Side-chain changes in a minibinder against dihydroneopterin aldolase

The target is dihydroneopterin aldolase from Azospirillum: MLDAILSAQCARGLTAAPGPSAIPAGLYELFLENVVLPCRIGVFDYERDAPQRVRIDLLLQVRQDGAQFSDDIGDVLSYDDLLSGLKRILMDEHTNLVEMLAEKIARMCLAHEQVQSARVSVAKLDIYDGVAVPGIRLERTRDQMPGQSPPASRRPLAMADRRI

The starting binder has 92 residues: MSEDEEREAARRRLSELWDLHVELRRDPGSSREEKLAVARAMFRAASYLPERRREALAEYIVFILPPDDARRATEAYVEANERARRRARRRR

Modelled complex:
Amino acid sequence: MLDAILSAQCARGLTAAPGPSAIPAGLYELFLENVVLPCRIGVFDYERDAPQRVRIDLLLQVRQDGAQFSDDIGDVLSYDDLLSGLKRILMDEHTNLVEMLAEKIARMCLAHEQVQSARVSVAKLDIYDGVAVPGIRLERTRDQMPGQSPPASRRPLAMADRRI
Amino acid sequence: MSEDEEREAARRRLSELWDLHVELRRDPGSSREEKLAVARAMFRAASYLPERRREALAEYIVFILPPDDARRATEAYVEANERARRRARRRR
């Protein structure tokens, strides 16, 4: 009975479209999970004294430029580039708030042209002696990136401006 | 000096060492020996930290120093752990 009802609704075009896939057409998801790195983060004196370990999880929606992948490393986003960016942000920069750290990571991900959205989780591992793991999760999309120019007035970015 | 005063002095020293560490990483003229010496001092000052925080410091040092220098710094990490264990026993 339920199958017949659903089939009739489909035939009339009255059901909501079949649930969209979790991944929009023309995109693929790339993930990098359980990245554990030491990071100097936090505003309290006991946090400033030394690094603490943070866990980072990334889930990216990435543009696929062809109908299918080629067997060419240059056609896919590099995990090594993402990990290098994480290490730079966590170890070469200083950040007080875990929220700002997640924001910096999202911006780094979206700096890769093919990345359309970035979902970032950051958790502090060493603050509660294993009793609890506090953290933040946020998502940013390409149209949220600072510095996009209007199409009609677009000029080459940064390099032309810096030369002036 | 009281235990609280010693802990606070170690905290201030570790904060100063961290600033120096950042300065050395930004300076292309700094030597490996300078960086190693600061890492050793950081481990010694860290003896007042909880074990998980000393572990995080050690992981950080291993990431940023050349492997041979990281191994040499391990001696100071072991010493810091021994000092922290002795302090914990005295507080009992």
């Amino acid at each position: 009975m339920l199958d017949a009802i659903l089939s009739a609704q489909c035939a009339r075009g009255l059901t909501a479209a079949p649930g969209p896939s979790a991944i929009p057409a023309g995109l693929y998801e790339l993930f990098l999970e359980n990245v554990v790195l030491p990071c100097r983060i936090g505003v309290f004196d006991y946090e400033r004294d030394a690094p603490q370990r943070v866990r980072i999880d990334l889930l990216l929606q990435v543009r696929q430029d062809g109908a299918q992948f080629s067997d060419d490393i240059g056609d896919v986003l590099s995990y090594d580039d993402l990990l290098s960016g994480l290490k730079r942000i966590l170890m070469d920069e200083h950040t007080n708030l875990v929220e700002m750290l997640a924001e910096k990571i999202a911006r780094m991900c979206l700096a890769h042209e093919q990345v359309q959205s970035a979902r970032v989780s950051v958790a502090k591992l060493d603050i509660y002696d294993g009793v609890a793991v506090p953290g933040i999760r946020l998502e940013r999309t390409r149209d949220q990136m600072p510095g996009q120019s209007p199409p009609a007035s677009r000029r080459p970015l940064a390099m032309a401006d810096r030369r002036i | 000096m009281s235990e609280d005063e010693e802990r606070e002095a170690a905290r201030r020293r570790l904060s100063e060492l961290w600033d120096l560490h950042v300065e050395l990483r930004r300076d292309p003229g700094s030597s490996r020996e300078e960086k190693l010496a600061v890492a050793r001092a950081m481990f010694r000052a860290a003896s007042y930290l909880p074990e998980r925080r000393r572990e995080a410091l050690a992981e950080y040092i291993v990431f940023i120093l050349p492997p041979d220098d990281a191994r040499r710094a391990t001696e100071a990490y072991v010493e810091a752990n021994e000092r922290a264990r002795r302090r914990a026993r005295r507080r009992r």

The site centers on target residues Tyr46 to Arg53, including a loop of Asp49, Ala50 and Pro51. Around it the target offers nonpolar Val36, Leu37, Pro38 and Met91, and charged Arg40, Lys87, Asp92 and Asp126. The binder faces this surface with its first and third helices.

All structures here are computed, and each verdict on binding is a prediction from a scored model of the interface, not a measurement. Each variant is compared with its parent sequence, the best design up to that point.

The first variant, p.Arg25Glu in helix 1, is far inferior by the score. Binder Arg25 forms a salt bridge with target Asp92 and a hydrogen bond to the backbone of target Met91. The variant has no reliable placement on the target, plausibly because glutamate turns an attraction to Asp92 into repulsion.

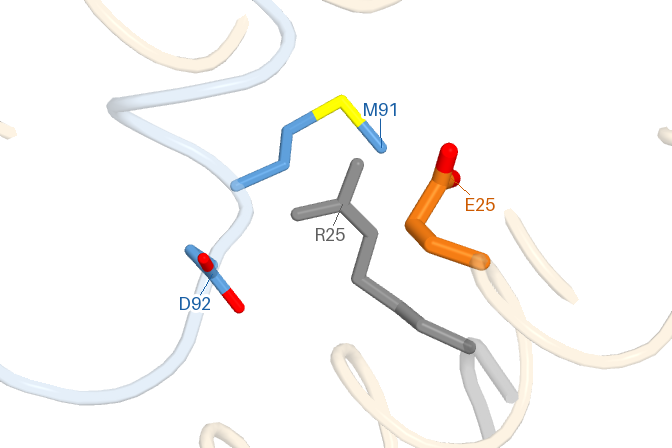
The p.Arg25Glu change, with the old side chain in gray, the new one in orange and target Met91 and Asp92 in blue. These views use one predicted model apiece and draw its polar contacts as dashes; a bond that most other predictions lack is treated as absent in the text.

In a binder loop, p.Leu49Met is expected to hurt. Leucine only grazes target Ala50, while methionine rests against it. However, binder Arg53 loses its packing with target Gln52, and binder Tyr60 with target Met91, which may outweigh the local gain.

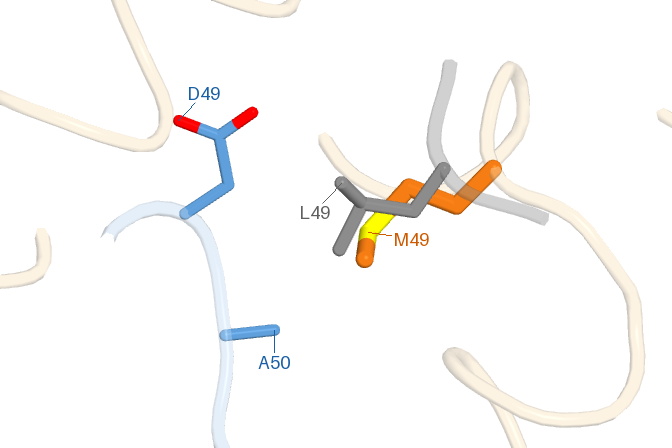
The p.Leu49Met change beside target Asp49 and Ala50.

The helix 3 change p.Glu59Pro is far inferior by the score. Binder Glu59 lies against target Arg53 and pairs with its charge, whereas the variant cannot be placed with confidence. Proline lacks both the charge and a backbone amide hydrogen, so it probably disturbs the helix as well as removing the salt bridge.

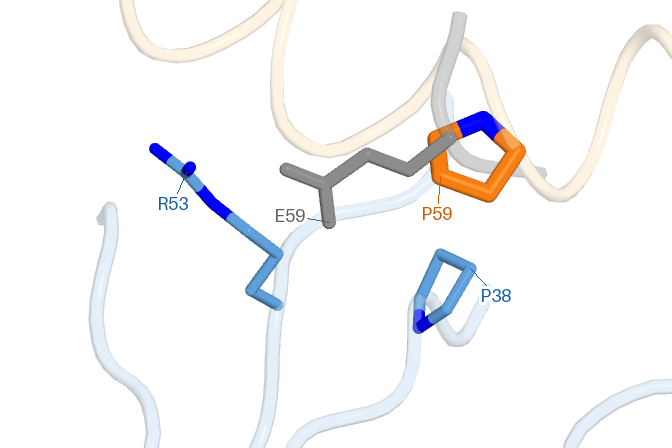
The p.Glu59Pro variant laid onto the parent's pose, with target Pro38 and Arg53.

At the same position, p.Glu59Met is superior by the score and becomes the parent sequence. Methionine gives up the salt bridge but still touches target Arg53 and also reaches target Val36 and Pro38. A flexible, nonpolar side chain seems to suit this strand surface. Elsewhere, binder Trp18 gains a hydrogen bond to the backbone of target Asp49.

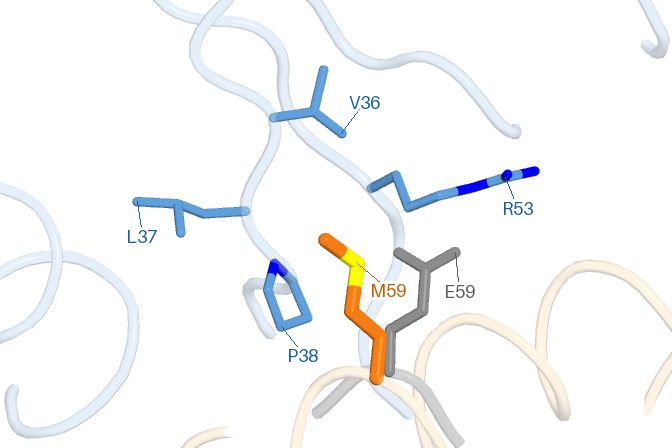
The p.Glu59Met change among target Val36, Leu37, Pro38 and Arg53.

Also in helix 3, p.Arg53His is expected to hurt greatly. Binder Arg53 hydrogen-bonds to the backbone of target Tyr46, Glu47, Ala50 and Pro51. Histidine touches Ala50 and keeps only the bond to Pro51, and several polar contacts from helix 1 disappear. It is probably too short to reach the carbonyl groups that arginine gathers.

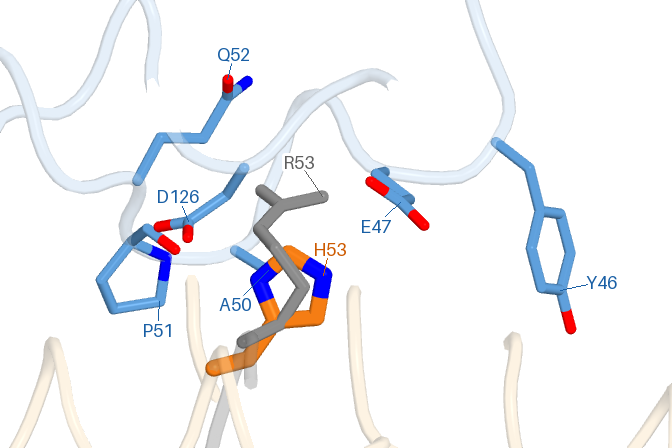
The p.Arg53His change with target Tyr46, Glu47, Ala50, Pro51 and Gln52.

With p.Leu14Val in helix 1, the score is about level and the parent sequence stays. The side chain moves its contact from target Asp49 to Ala50. Gains and losses elsewhere may cancel: binder Asp19 pairs with target Arg40, for example, while binder Trp18 and Arg25 lose hydrogen bonds to the target backbone.

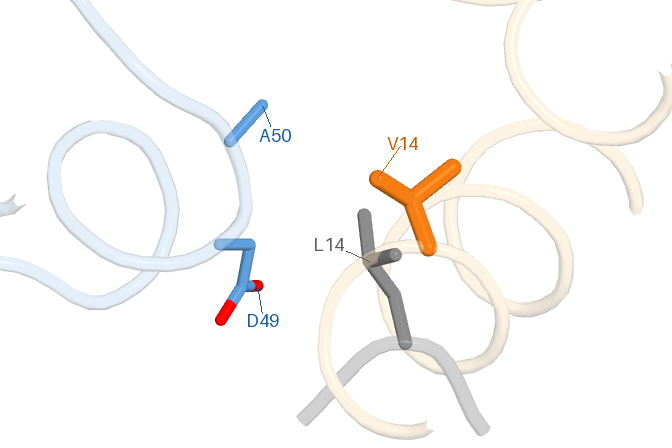
The p.Leu14Val change beside target Asp49 and Ala50.

Together, p.Ala56Arg, p.Leu57Arg and p.Tyr60Asn are far inferior by the score. In the parent, all three helix 3 residues touch target Pro51, and Tyr60 also meets target Pro38 and Met91. No trustworthy complex emerges for the variant. Charged and polar groups likely suit this nonpolar patch poorly, though no single change can be blamed.

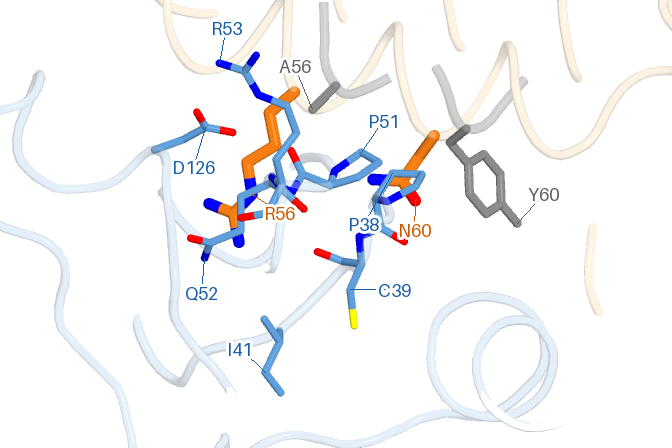
The p.Tyr60Asn and p.Ala56Arg changes laid onto the parent's pose, near target Pro38, Pro51 and Gln52.

Combining p.Arg52His, p.Arg53Phe and p.Met59Thr in helix 3 leaves the score roughly unchanged, and none is kept. The binder shifts on the target. Its residue 52 moves from target Asp126 and Asp129 to target Arg53, and its Thr59 meets target Leu37 in place of methionine's partners. Binder Phe53 trades arginine's backbone bonds for packing against target Pro38 and Pro51. The new arrangement may compensate for those bonds.

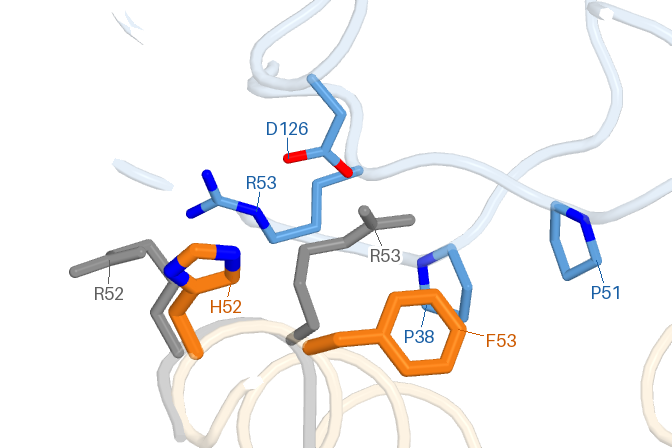
The p.Arg53Phe and p.Arg52His changes, with the old binder laid onto the new pose, near target Pro38, Pro51, Arg53 and Asp126.

Farther along helix 3, p.Phe63Trp is expected to hurt. Both rings touch target Leu37, Lys87 and Met91, but tryptophan loses target Pro38, and binder Trp18 loses its bond to target Asp49. The larger ring may nudge the interface out of alignment.

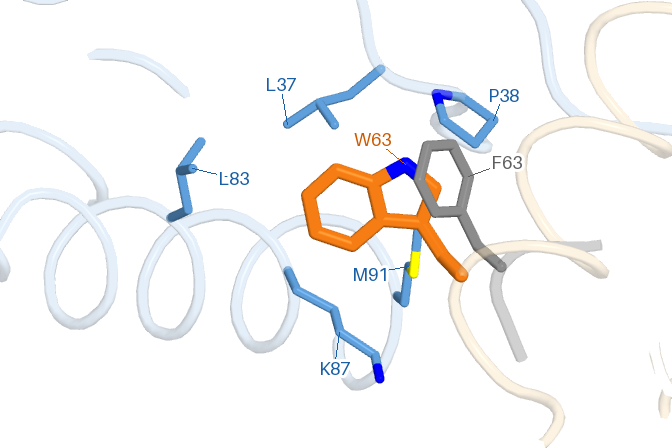
The p.Phe63Trp change among target Leu37, Pro38, Lys87 and Met91.

A variant with p.Ala39Val, p.Ala56Ser and p.Tyr60Phe is far inferior by the score. In the parent, Ala39 in helix 2 has no lasting target contact, while Ala56 and Tyr60 both sit against target Pro51. The variant's position on the target is uncertain, so contacts cannot show whether the cause is bulk at 39, a hydroxyl added at 56 or one removed at 60.

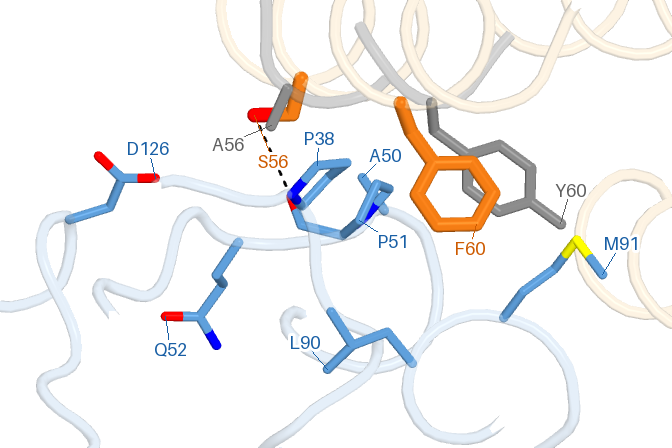
The p.Ala56Ser and p.Tyr60Phe changes near target Pro38, Pro51, Gln52 and Met91.

The set p.Arg11Lys, p.Arg25Ser and p.Arg52Lys is inferior by the score. Binder Lys11 only brushes target Asp49, where arginine makes a salt bridge, and Ser25 lets go of target Met91 and Asp92. Binder Lys52 leaves target Asp126 and Asp129 and sits near the positive charge of target Arg53. Any of these could contribute.

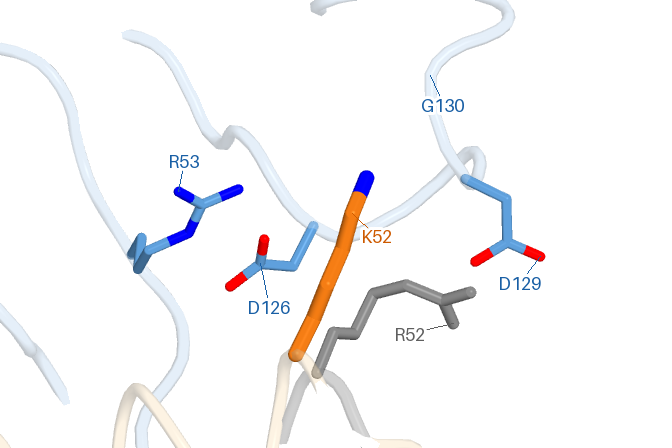
The p.Arg52Lys change with target Arg53, Asp126 and Asp129.

Back in helix 1, p.Leu14Tyr is expected to help, and it joins Met59 in the parent sequence. Leucine simply leans on target Asp49, whereas tyrosine covers both Asp49 and Ala50 and hydrogen-bonds to the Asp49 backbone. Binder Ser15 also gains a bond to Asp49, although binder Arg11 and Trp18 lose their polar links to it. A ring with a hydroxyl seems to suit a loop offering both packing surface and accessible backbone.

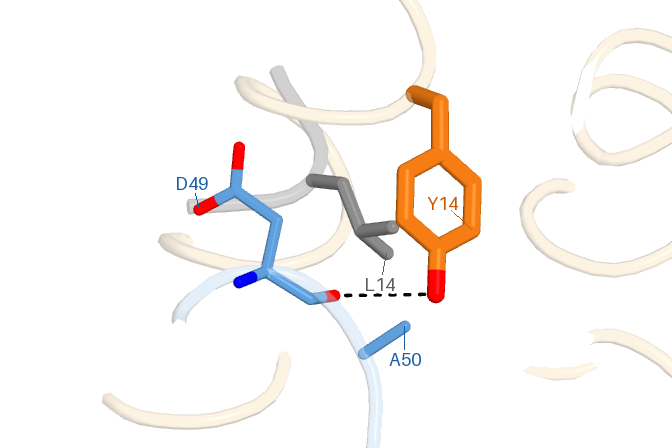
The p.Leu14Tyr change beside target Asp49 and Ala50.

In helix 3, p.Ala56Tyr is expected to hurt greatly. The parent's alanine fits against target Gln52 and Arg53, and the variant yields no dependable pose. There is probably too little room here for a ring.

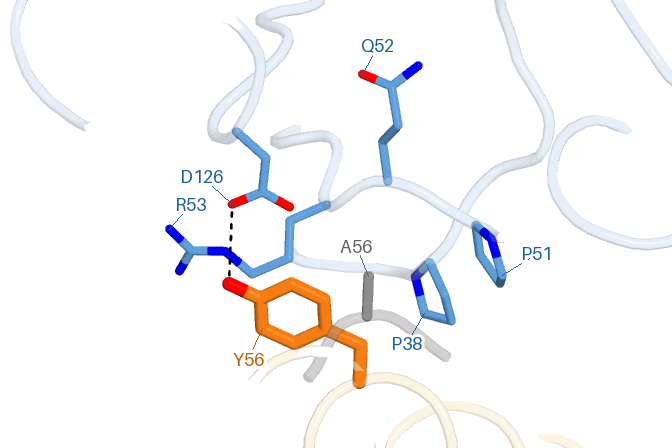
The p.Ala56Tyr change near target Pro51, Gln52 and Arg53.

Joining p.Arg25His with the loop changes p.Leu49Trp and p.Pro50Leu gives a variant far inferior by the score. In the parent, Arg25 bonds to target Met91 and Asp92, Leu49 skims target Ala50, and Pro50 has no consistent partner. The variant cannot be positioned reliably. Losing the arginine is a plausible cause, but so is reshaping the loop.

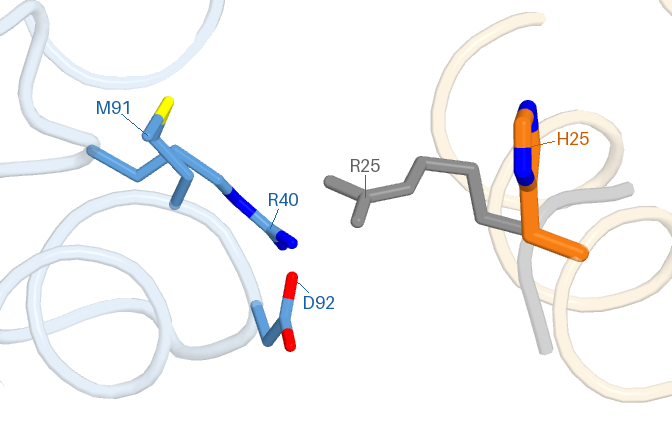
The p.Arg25His change laid onto the parent's pose, with target Arg40, Met91 and Asp92.

The helix 3 combination p.Arg52Ala, p.Glu55Leu and p.Phe63Glu is superior by the score, and all three enter the parent sequence. Binder Ala52 still touches target Asp126, giving up arginine's salt bridge to it and backbone bond to target Leu125, but also removing a positive charge near target Arg53. Binder Leu55 hardly reaches that target arginine, with which glutamate forms a salt bridge. Binder Glu63 leaves target Leu37 and Pro38, stays against target Lys87 and Met91, and pairs with the lysine's charge. Meanwhile, binder Met59 picks up target Val36 and Leu37. Better charge matching may explain the gain, but the credit belongs to the set.

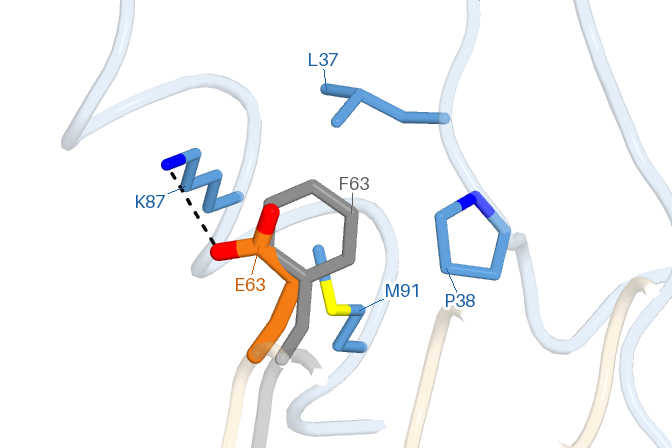
The p.Phe63Glu change among target Leu37, Pro38, Lys87 and Met91.

Shortening that side chain with p.Glu63Asp is expected to hurt. Aspartate keeps the salt bridge to target Lys87 and the packing on Lys87 and Met91, so the local contacts do not explain the result. Elsewhere, binder Asp19 comes near target Asp49, a possible repulsion.

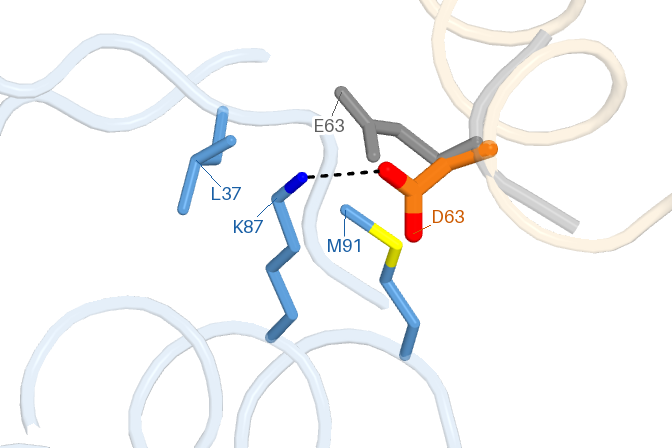
The p.Glu63Asp change with target Leu37, Lys87 and Met91.

The best design carries p.Leu14Tyr, p.Arg52Ala, p.Glu55Leu, p.Glu59Met and p.Phe63Glu. It is far superior to the start by the score, and its interface is predicted with confidence.

Its sequence is: MSEDEEREAARRRYSELWDLHVELRRDPGSSREEKLAVARAMFRAASYLPEARRLALAMYIVEILPPDDARRATEAYVEANERARRRARRRR

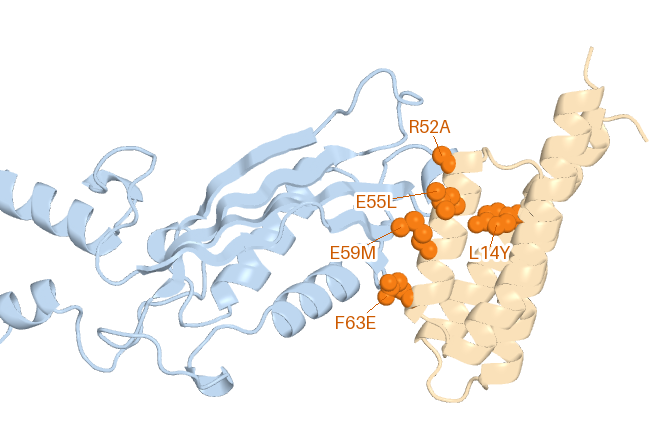
The final complex, with the target in pale blue, the binder in pale orange and side chains that differ from the start as orange spheres.

Against this target, the predictions favor a binder that hydrogen-bonds to the backbone around target Asp49 and covers the nonpolar surface beside it. Binder Tyr14, Trp18 and Arg53 supply those bonds. A small Ala56, with Leu57 and Tyr60, covers target Pro51, while a flexible, nonpolar Met59 lies along target Val36 to Pro38. Complementary charges complete the interface, with binder Arg25 facing target Asp92 and binder Glu63 facing target Lys87, the latter favored in company with Ala52 and Leu55.

The predictions disfavor an acid at binder position 25, methionine at 49, histidine at 53, a bulky ring at 56, proline at 59, and tryptophan or aspartate at 63. They also favor leaving positions 56, 57 and 60 intact as a group.